A binder to this site on a DUF2513 domain-containing protein from Parasutterella excrementihominis faces a mixed chemical problem: covering exposed hydrophobic side chains on a helix and neighbouring loops while satisfying the polar groups among them. All structures and binding outcomes here are computed predictions, not measurements.

Target: MSESKMKRDWMLIKQLLQKFEDETIKEYLSGLMAEKVERRLDESEEQWQERKKESDHFKAMVLAQLLLMEDSGMIAGCEINILNRTAFTLPGLFPRLTMKGQDTLDALRNQGIWAKVKDTAKERALPITLELIFEVLKAAVRVNG

Starting binder, 83 residues: SEKAMKKKFKKAFKKAKKKLLKAAKKAGLSKKALKKLLKSIRKVGKERYKYAKATGNDDFGNLSDELRKYFFFPFPDDEDLLD

Each variant is made from the running best, initially this design. Mutations are always in the binder.

## Variant 1

The L37->F, F71->Y, F72->L variant is predicted to bind much less strongly. Originally, L37 on helix 2 rests against target L83, while in the binder's loop F71 touches target T89 and F72 lies among target K26, L29, S30, M33, F88 and L90. The variant has no reliable pose, so its contacts cannot be read.

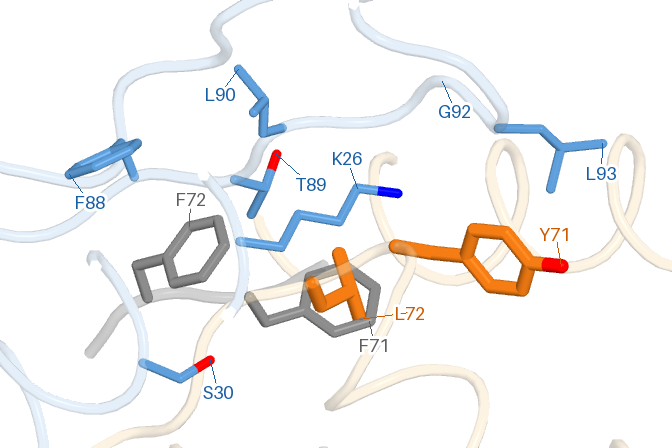
F72->L and F71->Y overlaid on the earlier pose near target K26, F88 and T89, with old side chains gray, new ones orange and target residues blue. Dashes in these pictures mark polar contacts in a single prediction; some don't hold up in repeat predictions, and the text doesn't count them.

## Variant 2

With K36->A, Y70->F and F72->V, predicted binding drops sharply. K36 on helix 2 normally leans on target L83, and Y70 on helix 3 against target K26 and L93. All these mutations remove atoms from the interface, but the pose is uncertain and blame cannot be divided.

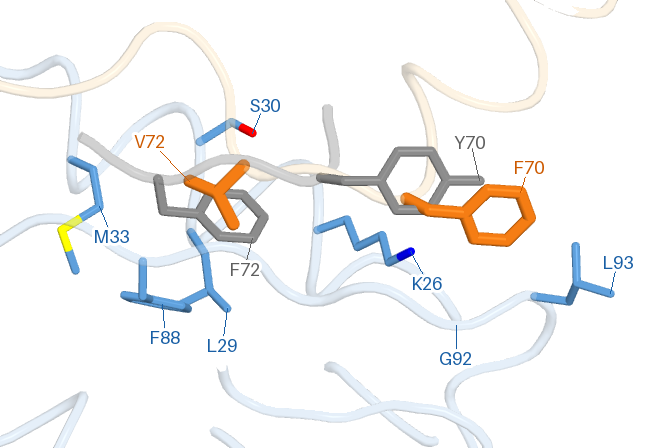
F72->V and Y70->F near target K26, M33, F88 and L93.

## Variant 3

S40->E is predicted to be strongly affinity-reducing. The serine, on helix 2, sits against target T89 and hydrogen-bonds to it. No dependable pose emerges, but I suspect a long, charged side chain cannot fit there.

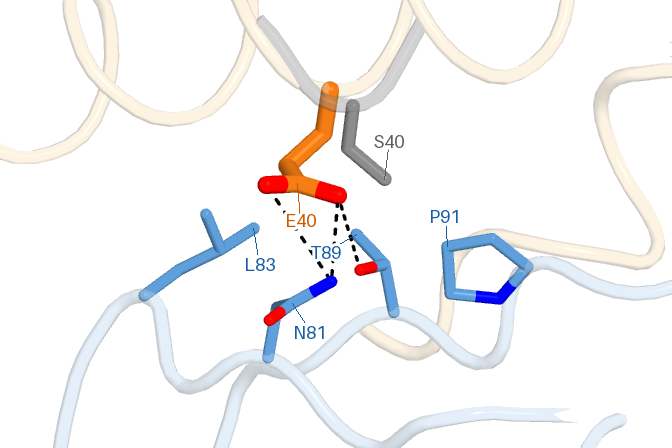
S40->E near target N81, T89 and P91.

## Variant 4

For L37->I, F71->Y and F72->K, the computed verdict is a badly impaired binder, with no settled pose. Lysine in place of the ring that meets target L29, F88 and L90 could be costly, though it is not tested alone.

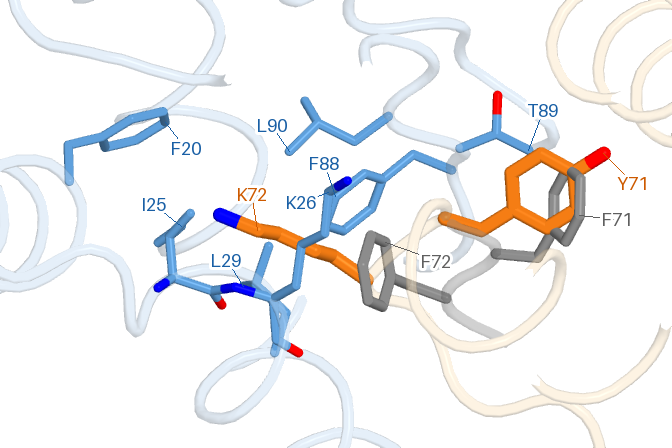
F72->K and F71->Y overlaid on the earlier pose near target L29, F88 and T89.

## Variant 5

F72->R, on its own, is expected to bind far worse. Its placement is uncertain, but the original ring covers a largely hydrophobic patch while its backbone hydrogen-bonds to that of target F88. Arginine presumably matches neither the shape nor the chemistry of that patch.

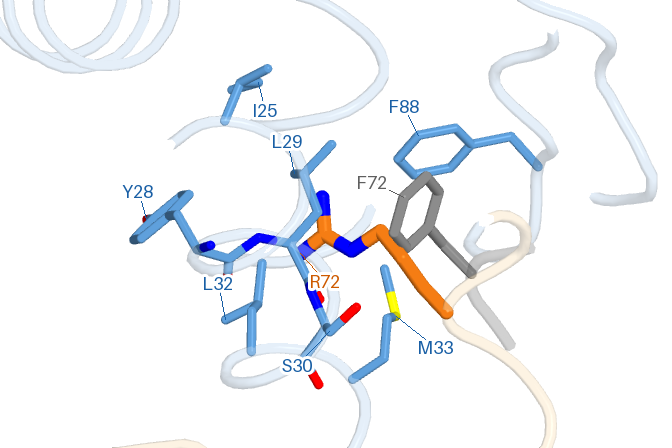
F72->R overlaid on the earlier pose near target L29, M33 and F88.

## Variant 6

The affinity of L37->N, S40->T, K69->W is estimated to be far below that of the running best. This puts an amide by target L83, an extra methyl by T89, and a bulky ring on helix 3 where K69 only grazes target K26. Without a trustworthy pose, any could be responsible.

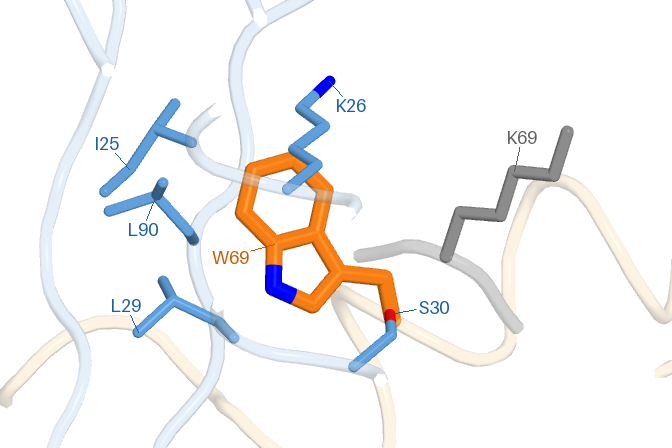
K69->W overlaid on the earlier pose near target K26 and L29.

## Variant 7

The K36->R, Y70->Q, F71->Y variant is predicted to bind less strongly. Glutamine removes the ring lying against target K26 and L93, while the others more closely preserve the chemistry facing L83 and T89. The unresolved pose leaves the cause open.

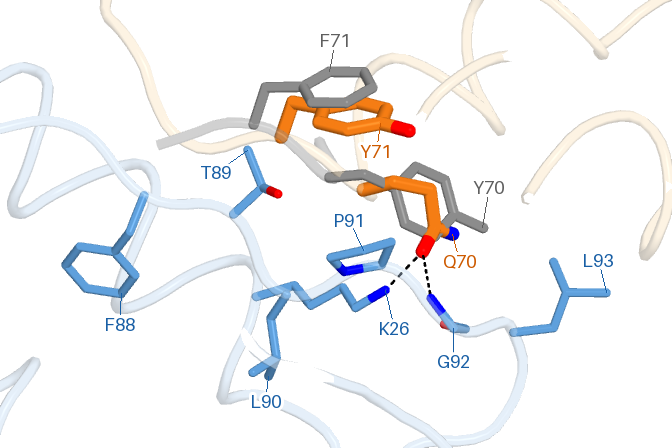
Y70->Q and F71->Y near target K26, T89 and L93.

## Variant 8

With K43->N, modelled binding falls. K43, on helix 2, forms a salt bridge with target E79 and lies against P91. The new pose is unreliable, but a short, neutral amide cannot supply that charge pairing.

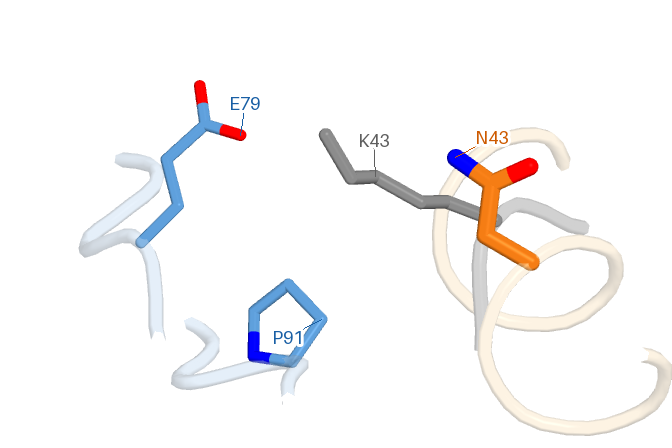
K43->N near target E79 and P91.

## Variant 9

A33->F comes out as affinity-reducing in the prediction. This helix 2 alanine already touches target L83, so a phenyl ring may simply lack room, although there is no firm pose to confirm it.

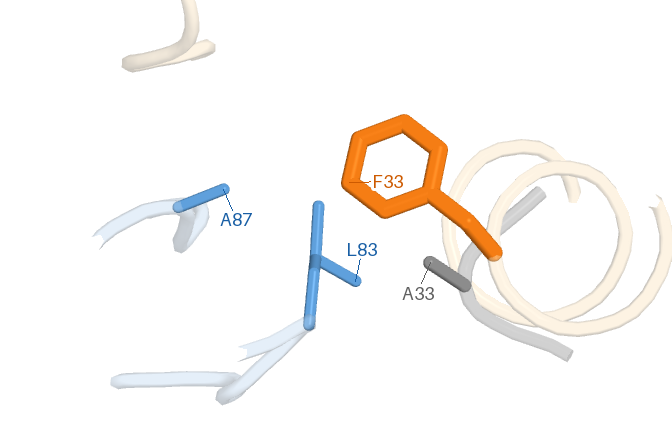
A33->F near target L83 and A87.

## Variant 10

For K43->H, the predicted verdict is a severely impaired binder, again with no convincing pose. Histidine is shorter than lysine and mostly neutral. Like asparagine, it suggests that reaching target E79 with a positive charge matters.

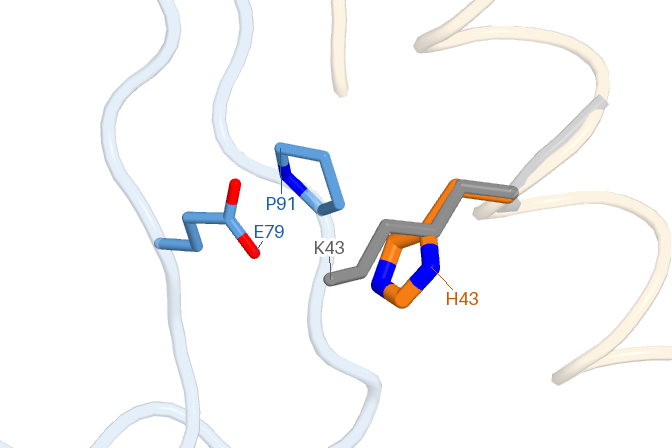
K43->H overlaid on the earlier pose near target E79 and P91.

## Variant 11

L29->Y, L37->W and F73->M together are expected to bind much worse. The binder's loop residues L29 and F73 only brush the target, at L83 and at M33 and A87 respectively. Larger rings at 29 and 37 might crowd target L83, but the pose is too uncertain to tell.

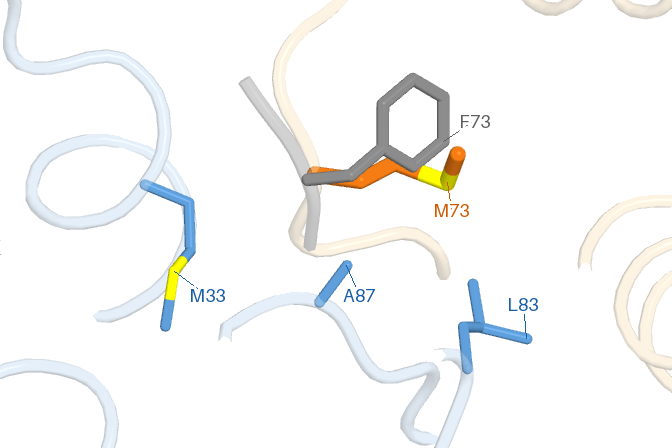
F73->M near target M33, L83 and A87.

## Variant 12

The estimated affinity of E47->A, F71->Y, F72->M is well below that of the running best. Alanine cannot make the hydrogen bond from E47, on helix 2, to the backbone of target G92, and methionine trades the ring at 72 for a flexible chain. Either might hurt, and no clear pose separates their effects from that of Y71.

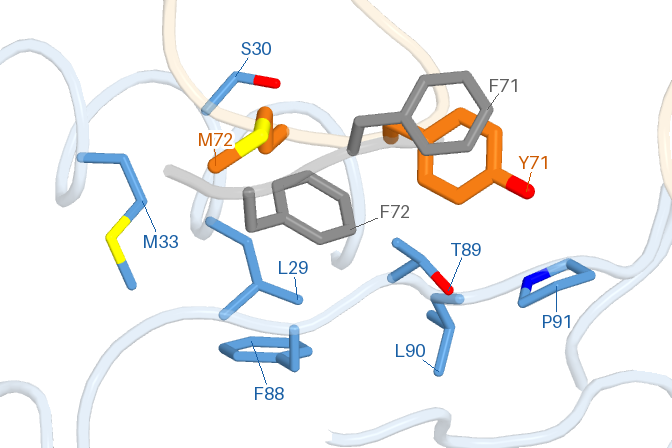
F72->M and F71->Y overlaid on the earlier pose near target M33, F88 and T89.

## Variant 13

The K17->E, Y70->H, F71->V variant is predicted to bind much more strongly. H70 keeps the main-chain hydrogen bond to target L90 and the contact with L93, now also lying against P91 and G92 and hydrogen-bonding to K26 and the G92 backbone. V71 still touches target T89, and position 17, on helix 1, makes no lasting contact before or after.

Nearby, binder S40 gains a hydrogen bond to target N81, and binder E47 settles against target G92, shifting its hydrogen bond from that backbone to L93's. A compact ring that can both donate and accept hydrogen bonds plausibly suits this stretch, but no mutation here is isolated. All three carry forward in the new running best.

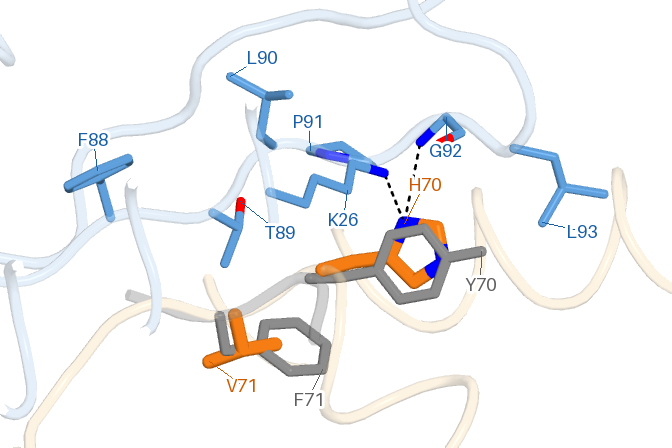
Y70->H and F71->V near target K26, T89, G92 and L93.

## Variant 14

With L37->V, predicted binding rises. Valine still meets target L83, while binder K36 gains a hydrogen bond to the backbone of target I82 and binder S40 now touches target P91. Binder E47, Y51 and F73 lose their packing against target G92, L93 and A87, respectively.

The shorter side chain may let helix 2 seat more favorably. Earlier replacements at 37 came with other mutations, so they say little about this position. V37 joins the running best.

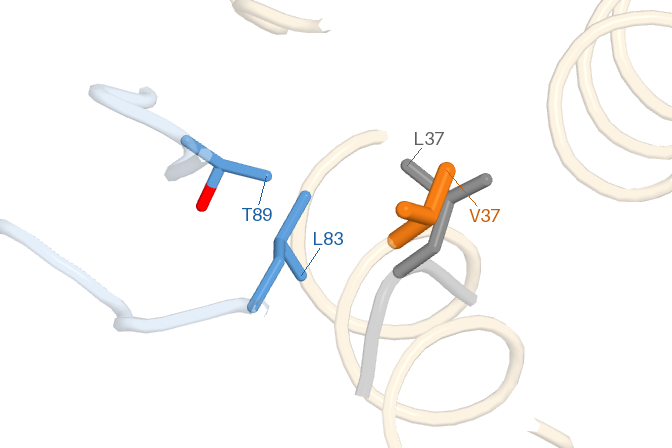
L37->V near target L83 and T89.

## Variant 15

L82->D is computed to be affinity-reducing. Neither residue at this helix 4 position holds any contact with the target, so the contacts do not explain the loss.

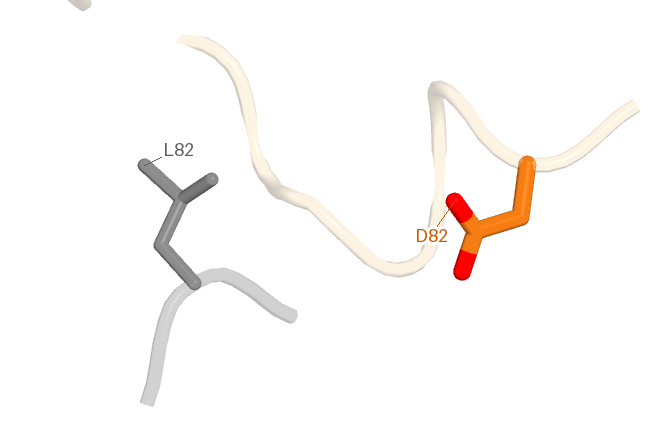
L82->D, with the old binder overlaid on the new pose and no target residue near enough to draw.

## Variant 16

For S30->D, the modelled verdict is an impaired binder. This binder loop position has no persistent target contact with either side chain, leaving the reason unclear.

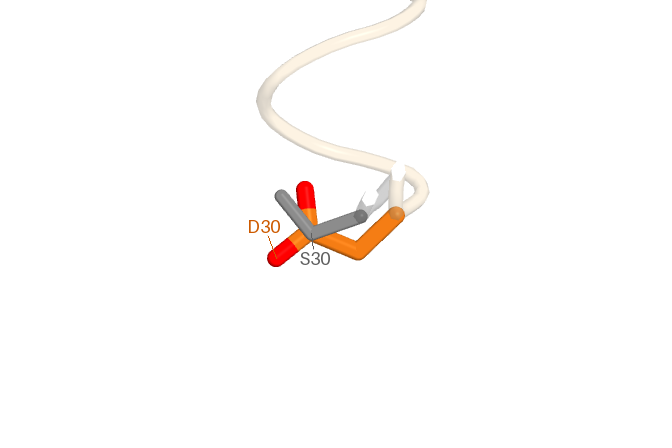
S30->D, with no target residue near enough to draw.

## Variant 17

S1->G, K19->R and S30->D together are expected to bind worse. None of these positions, at the N-terminus, on helix 1 and in a loop, engages the target steadily before or after. The aspartate, unfavorable alone, may account for it.

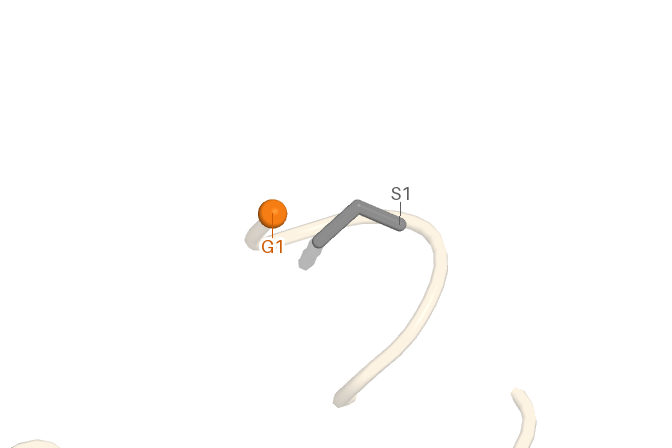
S1->G, with no target residue near enough to draw.

## Variant 18

The affinity of S40->A is estimated to be far lower than that of the running best. Alanine still touches target T89 and P91 but loses the hydrogen bonds to N81 and T89. Binder K43 shifts its packing from target E79 to P91, and binder F72 loses touch with target T89.

Taken with the glutamate result, this suggests that position 40 needs both small size and a hydroxyl. Threonine has the hydroxyl but is bulkier, and appears only alongside other mutations.

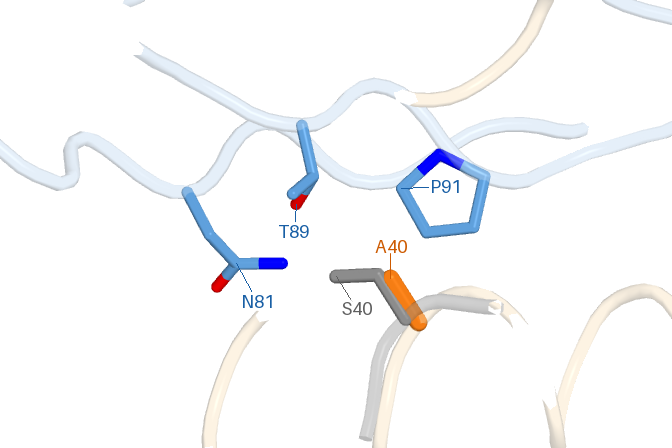
S40->A near target N81, T89 and P91.

## Variant 19

The L20->I, R48->Q, D77->P variant is predicted to bind less strongly. On helix 2, Q48 rests on target L93, which arginine only skimmed. On helix 4, P77 loses the aspartate's faint contact with target K36, and position 20 on helix 1 remains without steady contact. Binder F72 also comes away from target T89. Proline might disturb its helix, but the effects cannot be separated.

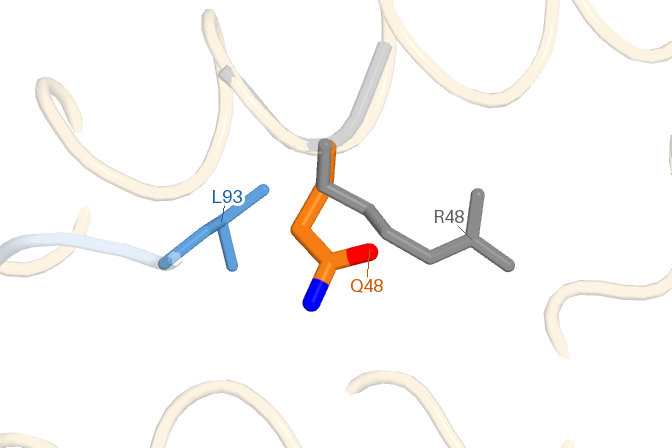
R48->Q near target L93.

## What the target wants

The overall best is variant 14, carrying K17->E, L37->V, Y70->H and F71->V. Its modelled interface is confident, and it is predicted to bind far better than the start.

Final binder: SEKAMKKKFKKAFKKAEKKLLKAAKKAGLSKKALKKVLKSIRKVGKERYKYAKATGNDDFGNLSDELRKHVFFPFPDDEDLLD

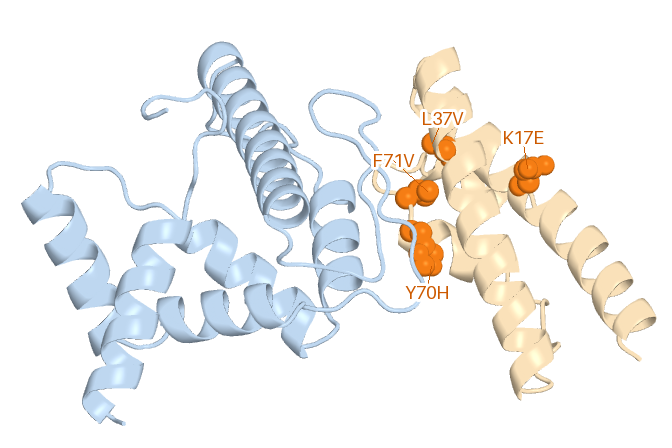
The final complex, with the target pale blue, the binder pale orange and side chains that differ from the start as orange spheres.

The predictions favor an interface carried by binder helix 2 and positions 70 to 72. On the helix, they favor compact hydrophobic residues at 33 and 37 against target L83, serine at 40 to hydrogen-bond with target N81 and T89, and lysine at 43 to pair with target E79. Binder K36, V44 and E47 add contacts to target I82, P91 and L93, though none is tested alone.

At 72 they favor phenylalanine against target L29, F88 and L90; every variant replacing it is predicted to bind far worse, although only arginine is isolated. H70, hydrogen-bonding to target K26 and G92, and V71, against target T89, are favored as a set with E17.

The predictions argue against bulk at 33, enlarging S40 or removing its hydroxyl, losing the charge at 43 and introducing one at 72. Positions away from the interface also deserve care, since aspartate at binder 30 or 82 lowers predicted binding.